# Designing a nanobody against an HPr family phosphocarrier protein

The target is an HPr family phosphocarrier protein from Entomospira. The site is a mostly helical surface, bordered by a short loop and a strand, with both hydrophobic and basic side chains.

Target sequence: MVHEKVTIIDPIGLHARPTSILVNEAKKYESKMTIRYGEKEASLVAMLKVLALAVAEGAEVEISAEGSDEEDALKGVIAVMKSNNLI

Starting nanobody: QVQLVESGGGLVQAGGSLRLSCAASGFTSRINEMGWYRQAPGKEREFVAAISVRRGSTYYADSVKGRFTISRDNAKNTVYLQMNSLKPEDTAVYYCAVAARVPGDPLGSIVYWGQGTQVTVSS

The predicted pose of the binder on its target:
């Protein structure tokens, strides 16, 4: 399992559009990916559950990947977050 | 015009069961995921369950896992929530939620909300 902590800089947080971007990227990988915010967590392929985390601007979250392509999965999702100014 | 029509709410004794339905119509773009949230008096709206339309994968809040089952009619855009072993803490307004693509936005989705159906579980 690999993981990385990031801080959300989107002014509205992980609302519907940024969440869909994350979810679409996570679906490309075999690995199981999760996002953790405090005591809450959600699969990164479950858009409605990710939205329910209510991640706001400035929130620290942990992205995790576990599986055969876990390093590529984590790198891919982090790259998408950076290129879309989510982090 | 998009419509989400919930049904199946009501009053039930603790330990009982209810089945909620949500029929989705009027969508001109692909529906990706359907699900349920709930909101109890004085609390924030919380996630209950979701199902991926194409993949069929299901997701649950920890508080309902093992008691609630989400499913979808493969012939129409209707999602169901089978609620078993109901507890008084399940009392809430249950909202249907649908995640669909934004027309003209290849990267974006939007969430549509139903008006809600009341579920009351008495002890």
């Amino acid at each position: 399992m690999v993981h990385e902590k990031v801080t959300i800089i989107d002014p509205i947080g992980l609302h519907a559009r940024p969440t869909s971007i994350l979810v679409n990227e996570a679906k490309k990988y075999e690995s199981k990916m999760t996002i953790r915010y405090g005591e809450k967590e959600a699969s990164l392929v479950a858009m409605l559950k990710v939205l329910a985390l209510a991640v706001a601007e400035g929130a620290e979250v942990e992205i995790s990947a576990e599986g055969s392509d876990e390093e590529d999965a984590l790198k891919g999702v982090i790259a998408v977050m950076k290129s879309n100014n989510l982090i | 015009q998009v419509q989400l029509v919930e049904s199946g709410g009501g009053l039930v004794q603790a330990g009982g069961s209810l089945r909620l339905s949500c029929a989705a119509s009027g969508f001109t773009s692909r529906i990706n995921e359907m699900g349920w949230y709930r909101q109890a008096p004085g609390k924030e709206r919380e996630f209950v369950a979701a199902i991926s339309v194409r993949r069929g994968s299901t997701y649950y809040a920890d508080s309902v896992k093992g008691r609630f089952t989400i499913s979808r009619d493969n012939a129409k855009n209707t999602v169901y929530l089978q609620m078993n072993s109901l507890k008084p803490e399940d009392t809430a307004v249950y909202y249907c939620a649908v995640a669909a693509r934004v027309p003209g936005d290849p990267l974006g989705s939007i969430v549509y909300w139903g008006q809600g159906t009341q579920v009351t579980v008495s002890s």

Numbering runs sequentially along each chain and follows no antibody scheme. All structures and binding changes here come from computation, not experiment.

At the start, target L48 is surrounded by binder E33, Y37, F47, A50, A97 and V111. Binder E33 hydrogen-bonds to the backbone of target M47 and L48, and Y37 to that of L48. In CDR3, D105 forms a salt bridge with target R17.

Every replacement is in the binder. Each variant is built on, and compared with, the best design so far, called the reference.

## S109R/I110V

S109R/I110V ranks worse and is dropped. In the reference, CDR3 residue S109 lies against target M47 and hydrogen-bonds through its backbone to target S20, while I110 makes no lasting contact. The variant cannot be placed reliably. Arginine may be too large for position 109, but the replacements are not separated.

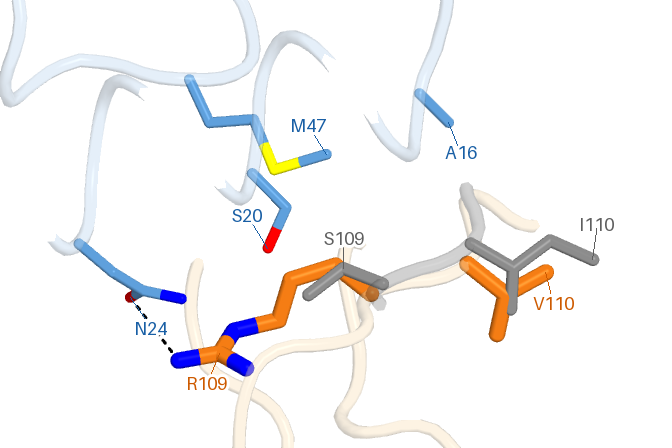
S109R/I110V near target A16, S20, N24 and M47, with old side chains gray, new ones orange and target residues blue. Throughout, dashed lines are the polar contacts of just the one model drawn; a bond that most other predictions lack is treated as absent in the text.

## A50F/Y59N

With A50F/Y59N, predicted binding is much weaker, so the reference stands. In CDR2, A50 meets target L48, and Y59 covers target S43, V45 and A46. No dependable binding mode emerges. Phenylalanine could crowd the leucine, while asparagine gives up a broad aromatic surface.

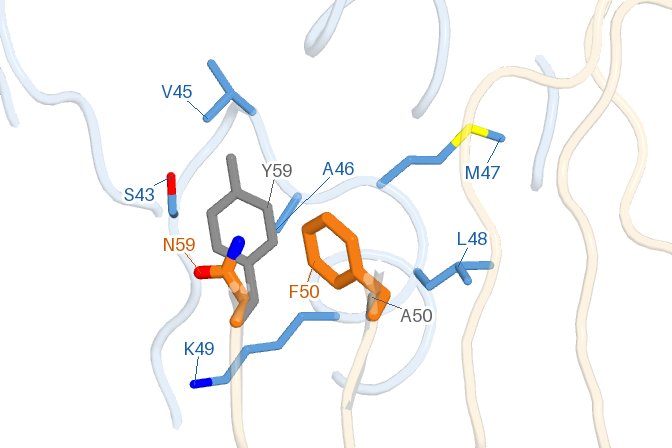
A50F/Y59N overlaid on the reference pose, near target S43, V45, A46 and L48.

## G108S/I110E

G108S/I110E is predicted to be beneficial and becomes the reference. G108 only grazes target R17 and S20, whereas serine hydrogen-bonds to R17. E110 brushes target A16 and brings negative charge to a basic region. Either change could account for the gain.

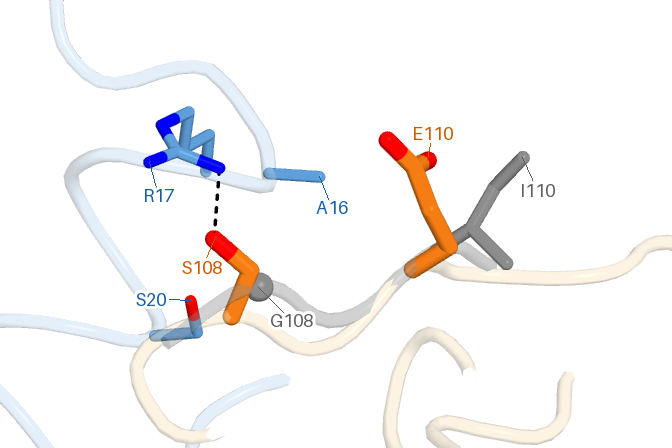
G108S/I110E beside target A16, R17 and S20.

## A100S/L107D/E110D

Predicted binding is essentially unchanged by A100S/L107D/E110D, which is not adopted. Position 100 stays off the target. Position 107 keeps its backbone hydrogen bond to target N24 but loses the one to S20, and the shorter D110 no longer reaches target A16. Binder D105 and S108 also release target R17. The contacts do not explain why these losses cost so little.

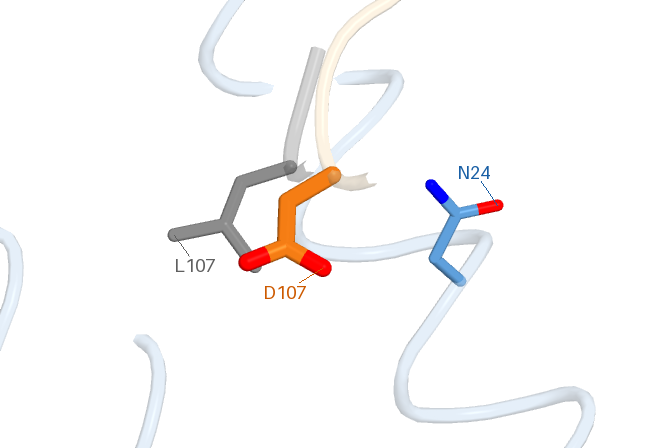
L107D beside target N24.

## G35S/Y59F

G35S/Y59F ranks far worse and is set aside. G35, in CDR1, lightly touches target L48, and Y59 rests on target S43 and A46. The variant's placement is uncertain. There may be no room for a side chain at 35, or the tyrosine hydroxyl may matter.

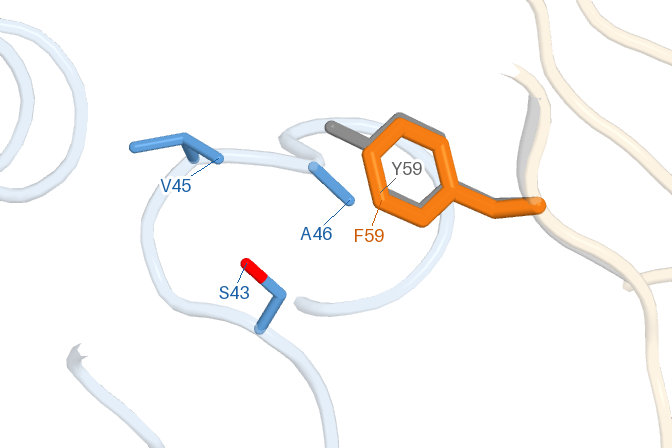
Y59F overlaid on the reference pose, with target S43, V45 and A46.

## G35H/A99L

G35H/A99L is predicted to be strongly deleterious, leaving the reference as it is. Both original residues skim target L48, and A99 also skims target M47. With both enlarged, no convincing complex forms. A light contact need not mean spare room: small residues may be what lets these target side chains settle in.

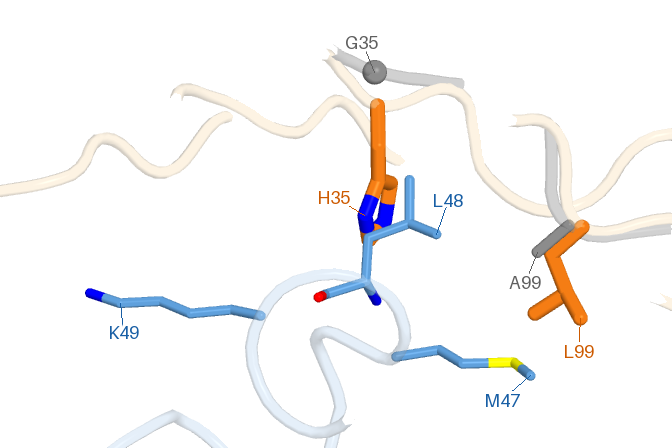
G35H/A99L overlaid on the reference pose, near target M47, L48 and K49.

## S52D/L107G/S108L

S52D/L107G/S108L outperforms the reference in silico and replaces it. Position 52 in CDR2, previously without a stable contact, now forms a salt bridge with target K27. L108 trades serine's hydrogen bond for packing against target R17 and I21. G107 keeps the bond to target N24, which needs only backbone.

Binder Y37 also gains a hydrogen bond to the backbone of target A52, while D105 loses its salt bridge. The new charge pair and hydrophobic contact plausibly outweigh the losses.

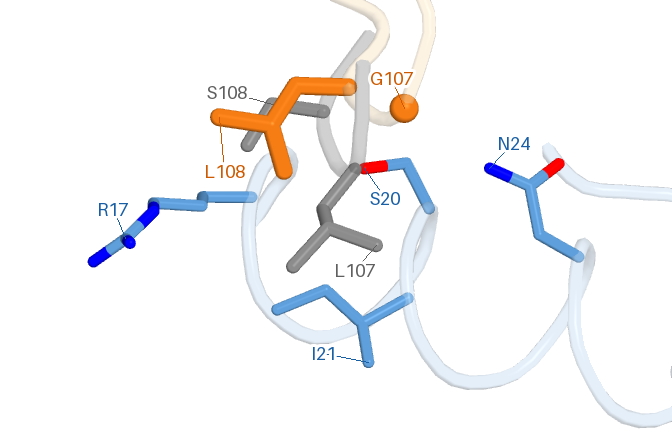
L107G/S108L beside target R17, S20, I21 and N24.

## R30P/A97R/A100S

R30P/A97R/A100S sharply reduces predicted binding and is discarded. Of the original residues, only A97 in CDR3 consistently meets the target, at L48. The variant has no trustworthy pose, so crowding at the interface cannot be distinguished from a change in loop shape.

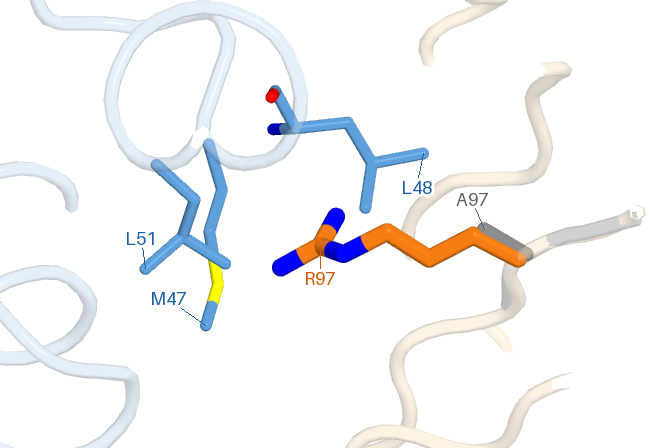
A97R overlaid on the reference pose, near target M47, L48 and L51.

## S29F/A97R

S29F/A97R ranks better and is carried forward. Position 29 in CDR1 makes no persistent contact before or after. R97 still lies against target L48, presumably using its aliphatic stem, while binder V111 loses contact with that leucine. These contacts leave the gain unexplained. Arginine can evidently fit at 97, which shifts suspicion for the previous result toward R30P or A100S.

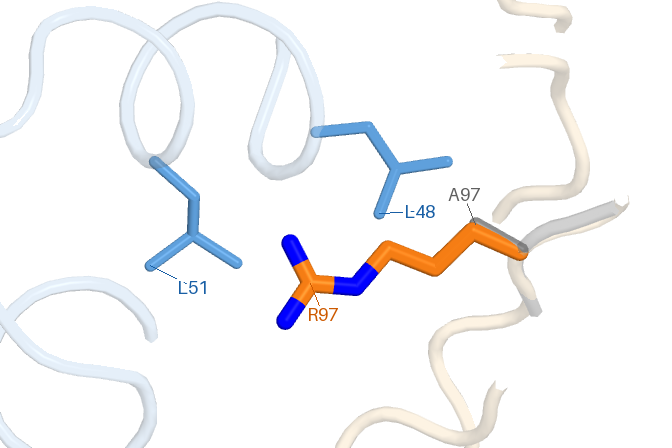
A97R beside target L48 and L51.

## A100S

A100S alone makes predicted binding much weaker and is not kept. A100 has no regular target contact, yet the variant cannot be positioned with confidence. An effect on CDR3 conformation is possible. The same replacement was tolerated within A100S/L107D/E110D, so its cost appears to depend on the surrounding sequence.

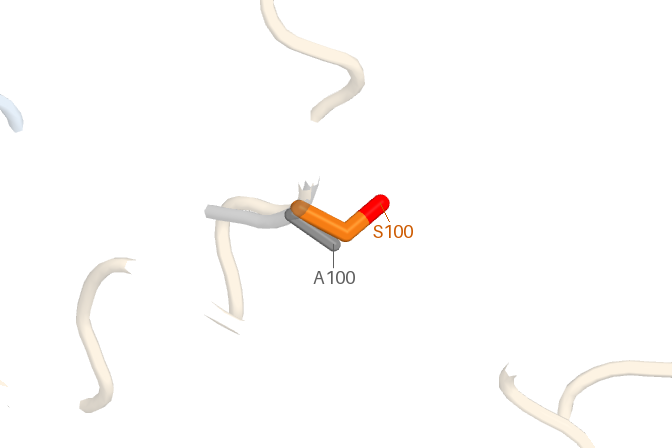
A100S overlaid on the reference pose, with no target residue near enough to draw.

## G35I/L108F

G35I/L108F underperforms heavily in silico, and the reference is retained. G35 borders target L48, L108 sits against target I21, and the variant has no well-defined pose. Both replacements add bulk. Because other variants altering G35 fare similarly, this says little about phenylalanine at 108.

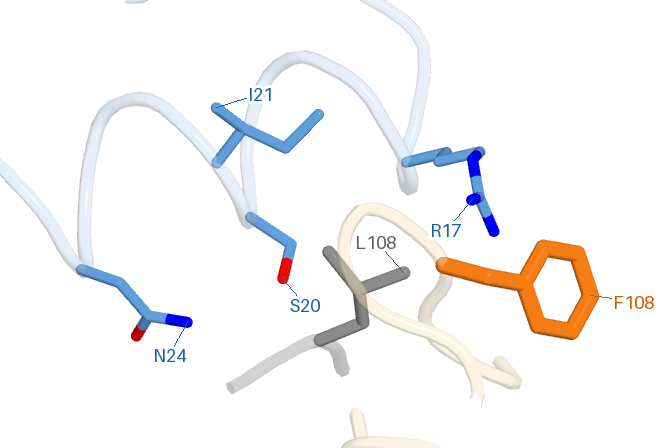
L108F overlaid on the reference pose, near target R17, S20, I21 and N24.

## G35R/Y59F/D105E

G35R/Y59F/D105E ranks far worse and is dropped. D105 no longer engages the target in the reference, while G35 still adjoins target L48 and Y59 covers target S43 and A46. The modelled complex is unreliable. A large, charged residue beside the leucine is a likely problem, although Y59F again confounds the comparison.

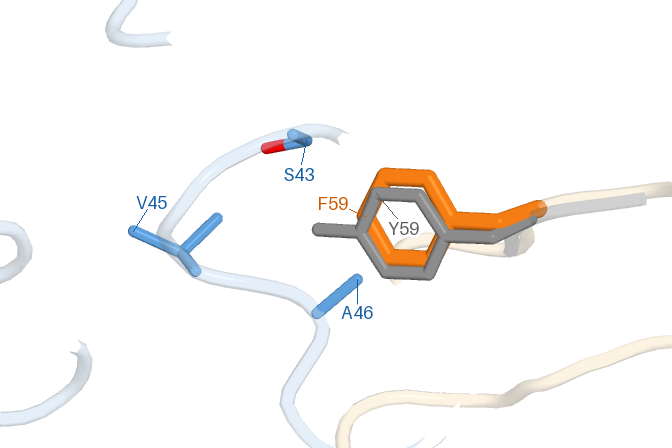
Y59F overlaid on the reference pose, with target S43, V45 and A46.

## R55K

R55K is predicted to be highly deleterious, so arginine stays. R55 in CDR2 lies against target K27 despite their like charges. Lysine preserves the charge but yields no credible pose. Arginine's flat guanidinium group spreads its charge and may tolerate this neighbor better than a compact ammonium group does.

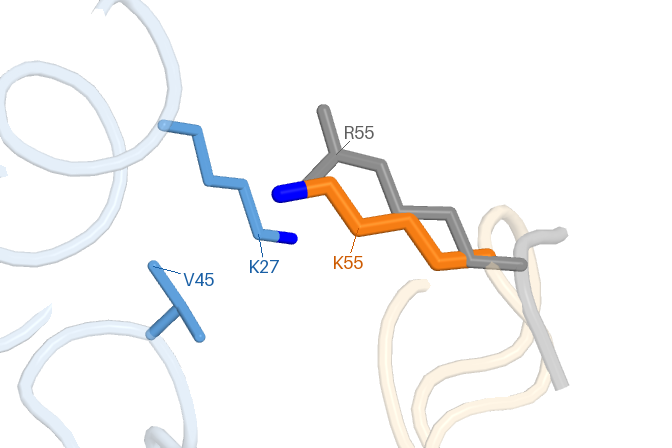
R55K overlaid on the reference pose, near target K27 and V45.

## R55Y/Y59M

Under R55Y/Y59M, predicted binding is greatly reduced, and the reference stands. These replacements alter the side chains facing target K27, S43 and A46, and the binding mode becomes uncertain. Removing the like charge brings no evident benefit, though losing the ring at 59 could mask one.

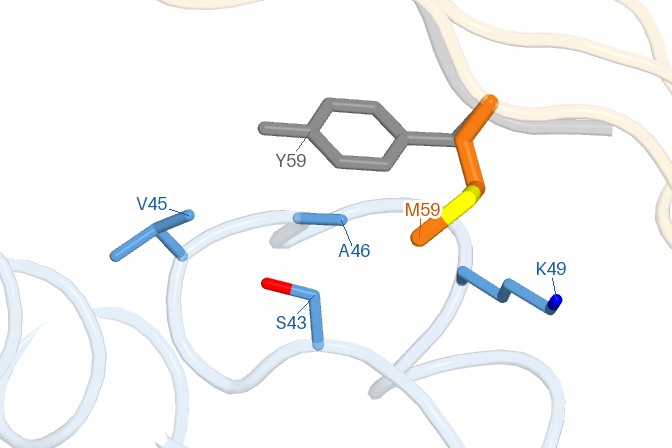
Y59M overlaid on the reference pose, near target S43, V45, A46 and K49.

## R101P

R101P improves predicted binding and becomes the reference. Neither residue at 101 holds a target contact, but the neighboring interface changes. Binder A99 now packs against target M47, V102 meets target R17, and E110 forms a salt bridge with R17. Binder Y37 loses its packing on target L48. Proline restricts the backbone and may favor a CDR3 shape that presents these neighbors well.

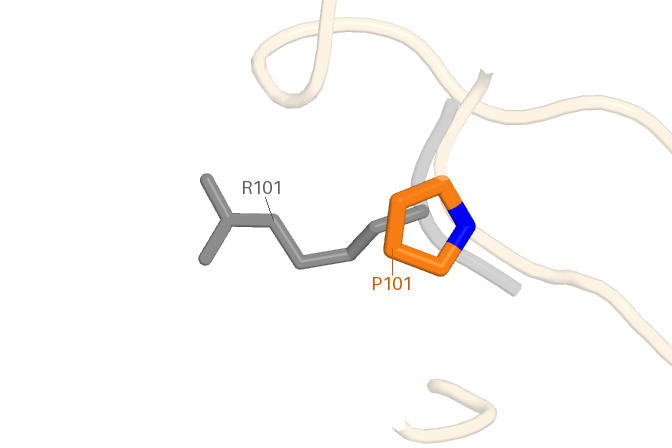
R101P, with no target residue near enough to draw.

## L108A/E110T

L108A/E110T ranks worse and is not adopted. Alanine gives up leucine's packing against target I21 and only grazes R17, S20 and N24. Threonine loses the salt bridge to target R17 and just brushes A16. Binder A99, V102 and V111 also lose contacts, suggesting that the loop's interactions support one another.

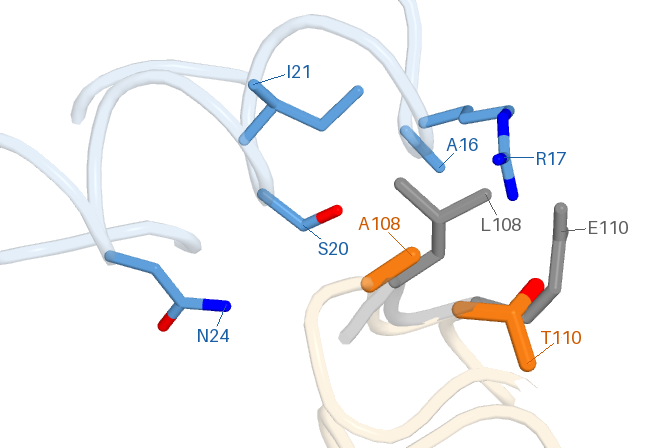
L108A/E110T beside target A16, R17, S20, I21 and N24.

## V102L/V111I

Predicted binding is far weaker with V102L/V111I, so both valines stay. L102 loses valine's contact with target R17, and I111 keeps target L51 but exchanges A16 for M47. Binder Y37 regains packing with target L48, and L108 with R17, yet the E110 salt bridge and the contact between A99 and target M47 disappear. Even modest extra bulk seems to displace the loop.

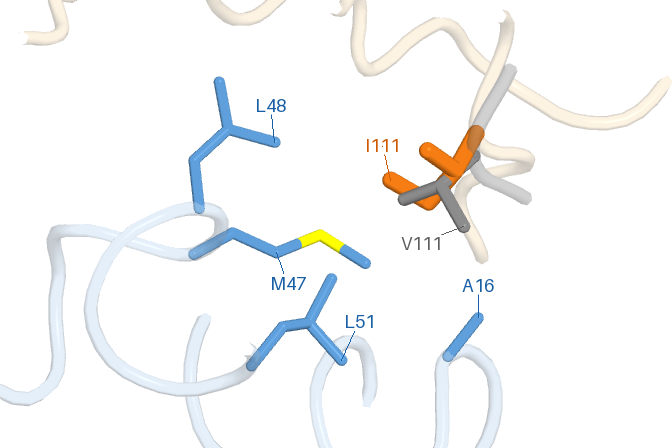
V111I beside target A16, M47, L48 and L51.

## D52N/Y59W/S109A

D52N/Y59W/S109A underperforms in silico and is set aside. Neutral N52 only skims target K27, losing the salt bridge, and binder R55 also leaves that lysine. W59 contacts target V45 and A46 instead of S43 and A46, and binder V111 loses target L51. A109 preserves serine's contacts with target S20 and M47. The lost charge pair is a plausible cause, but it is not isolated.

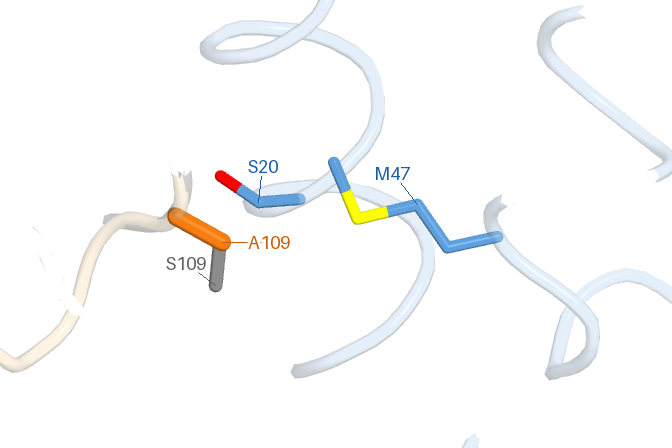
S109A beside target S20 and M47.

## The resulting design

The best design is the reference established by R101P. It carries S29F/S52D/A97R/R101P/L107G/G108L/I110E relative to the start, ranks far better than that design, and has a confidently modelled interface.

Final nanobody: QVQLVESGGGLVQAGGSLRLSCAASGFTFRINEMGWYRQAPGKEREFVAAIDVRRGSTYYADSVKGRFTISRDNAKNTVYLQMNSLKPEDTAVYYCRVAAPVPGDPGLSEVYWGQGTQVTVSS

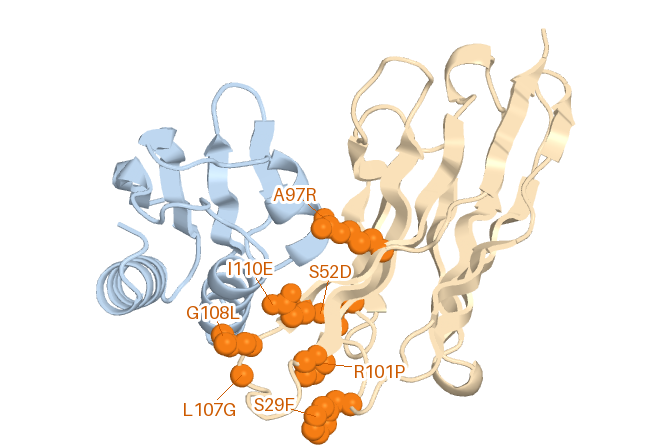
The final complex, with the target pale blue, the binder pale orange and side chains that differ from the start as orange spheres.

## What this target wants from a binder

The predictions favor a close fit around target M47, L48 and A52, supplied by binder E33, Y37, F47, A50, R97 and A99. E33 and Y37 also hydrogen-bond to the target backbone, while binder Y60 uses its own backbone to bond to target K49. Glycine at 35 and tyrosine at 59 appear safest, although neither is ever replaced alone.

The target's basic residues favor acidic partners: binder D52 for K27 and E110 for R17. Beside K27, arginine is preferred to lysine at binder position 55.

In CDR3, the predictions favor leucine at 108 against target I21, valine at 102 against R17, and valine at 111 against A16 and L51. Small residues at 107 and 109 suffice for backbone bonds to target N24 and S20. Alanine at 100 and proline at 101 are preferred even without direct contact, probably for loop shape.

The computed results argue against adding bulk at 35, 50 or 99, enlarging the two valines, or removing the acidic partners. They also warn against assuming that a conservative replacement, or one away from the target, is harmless.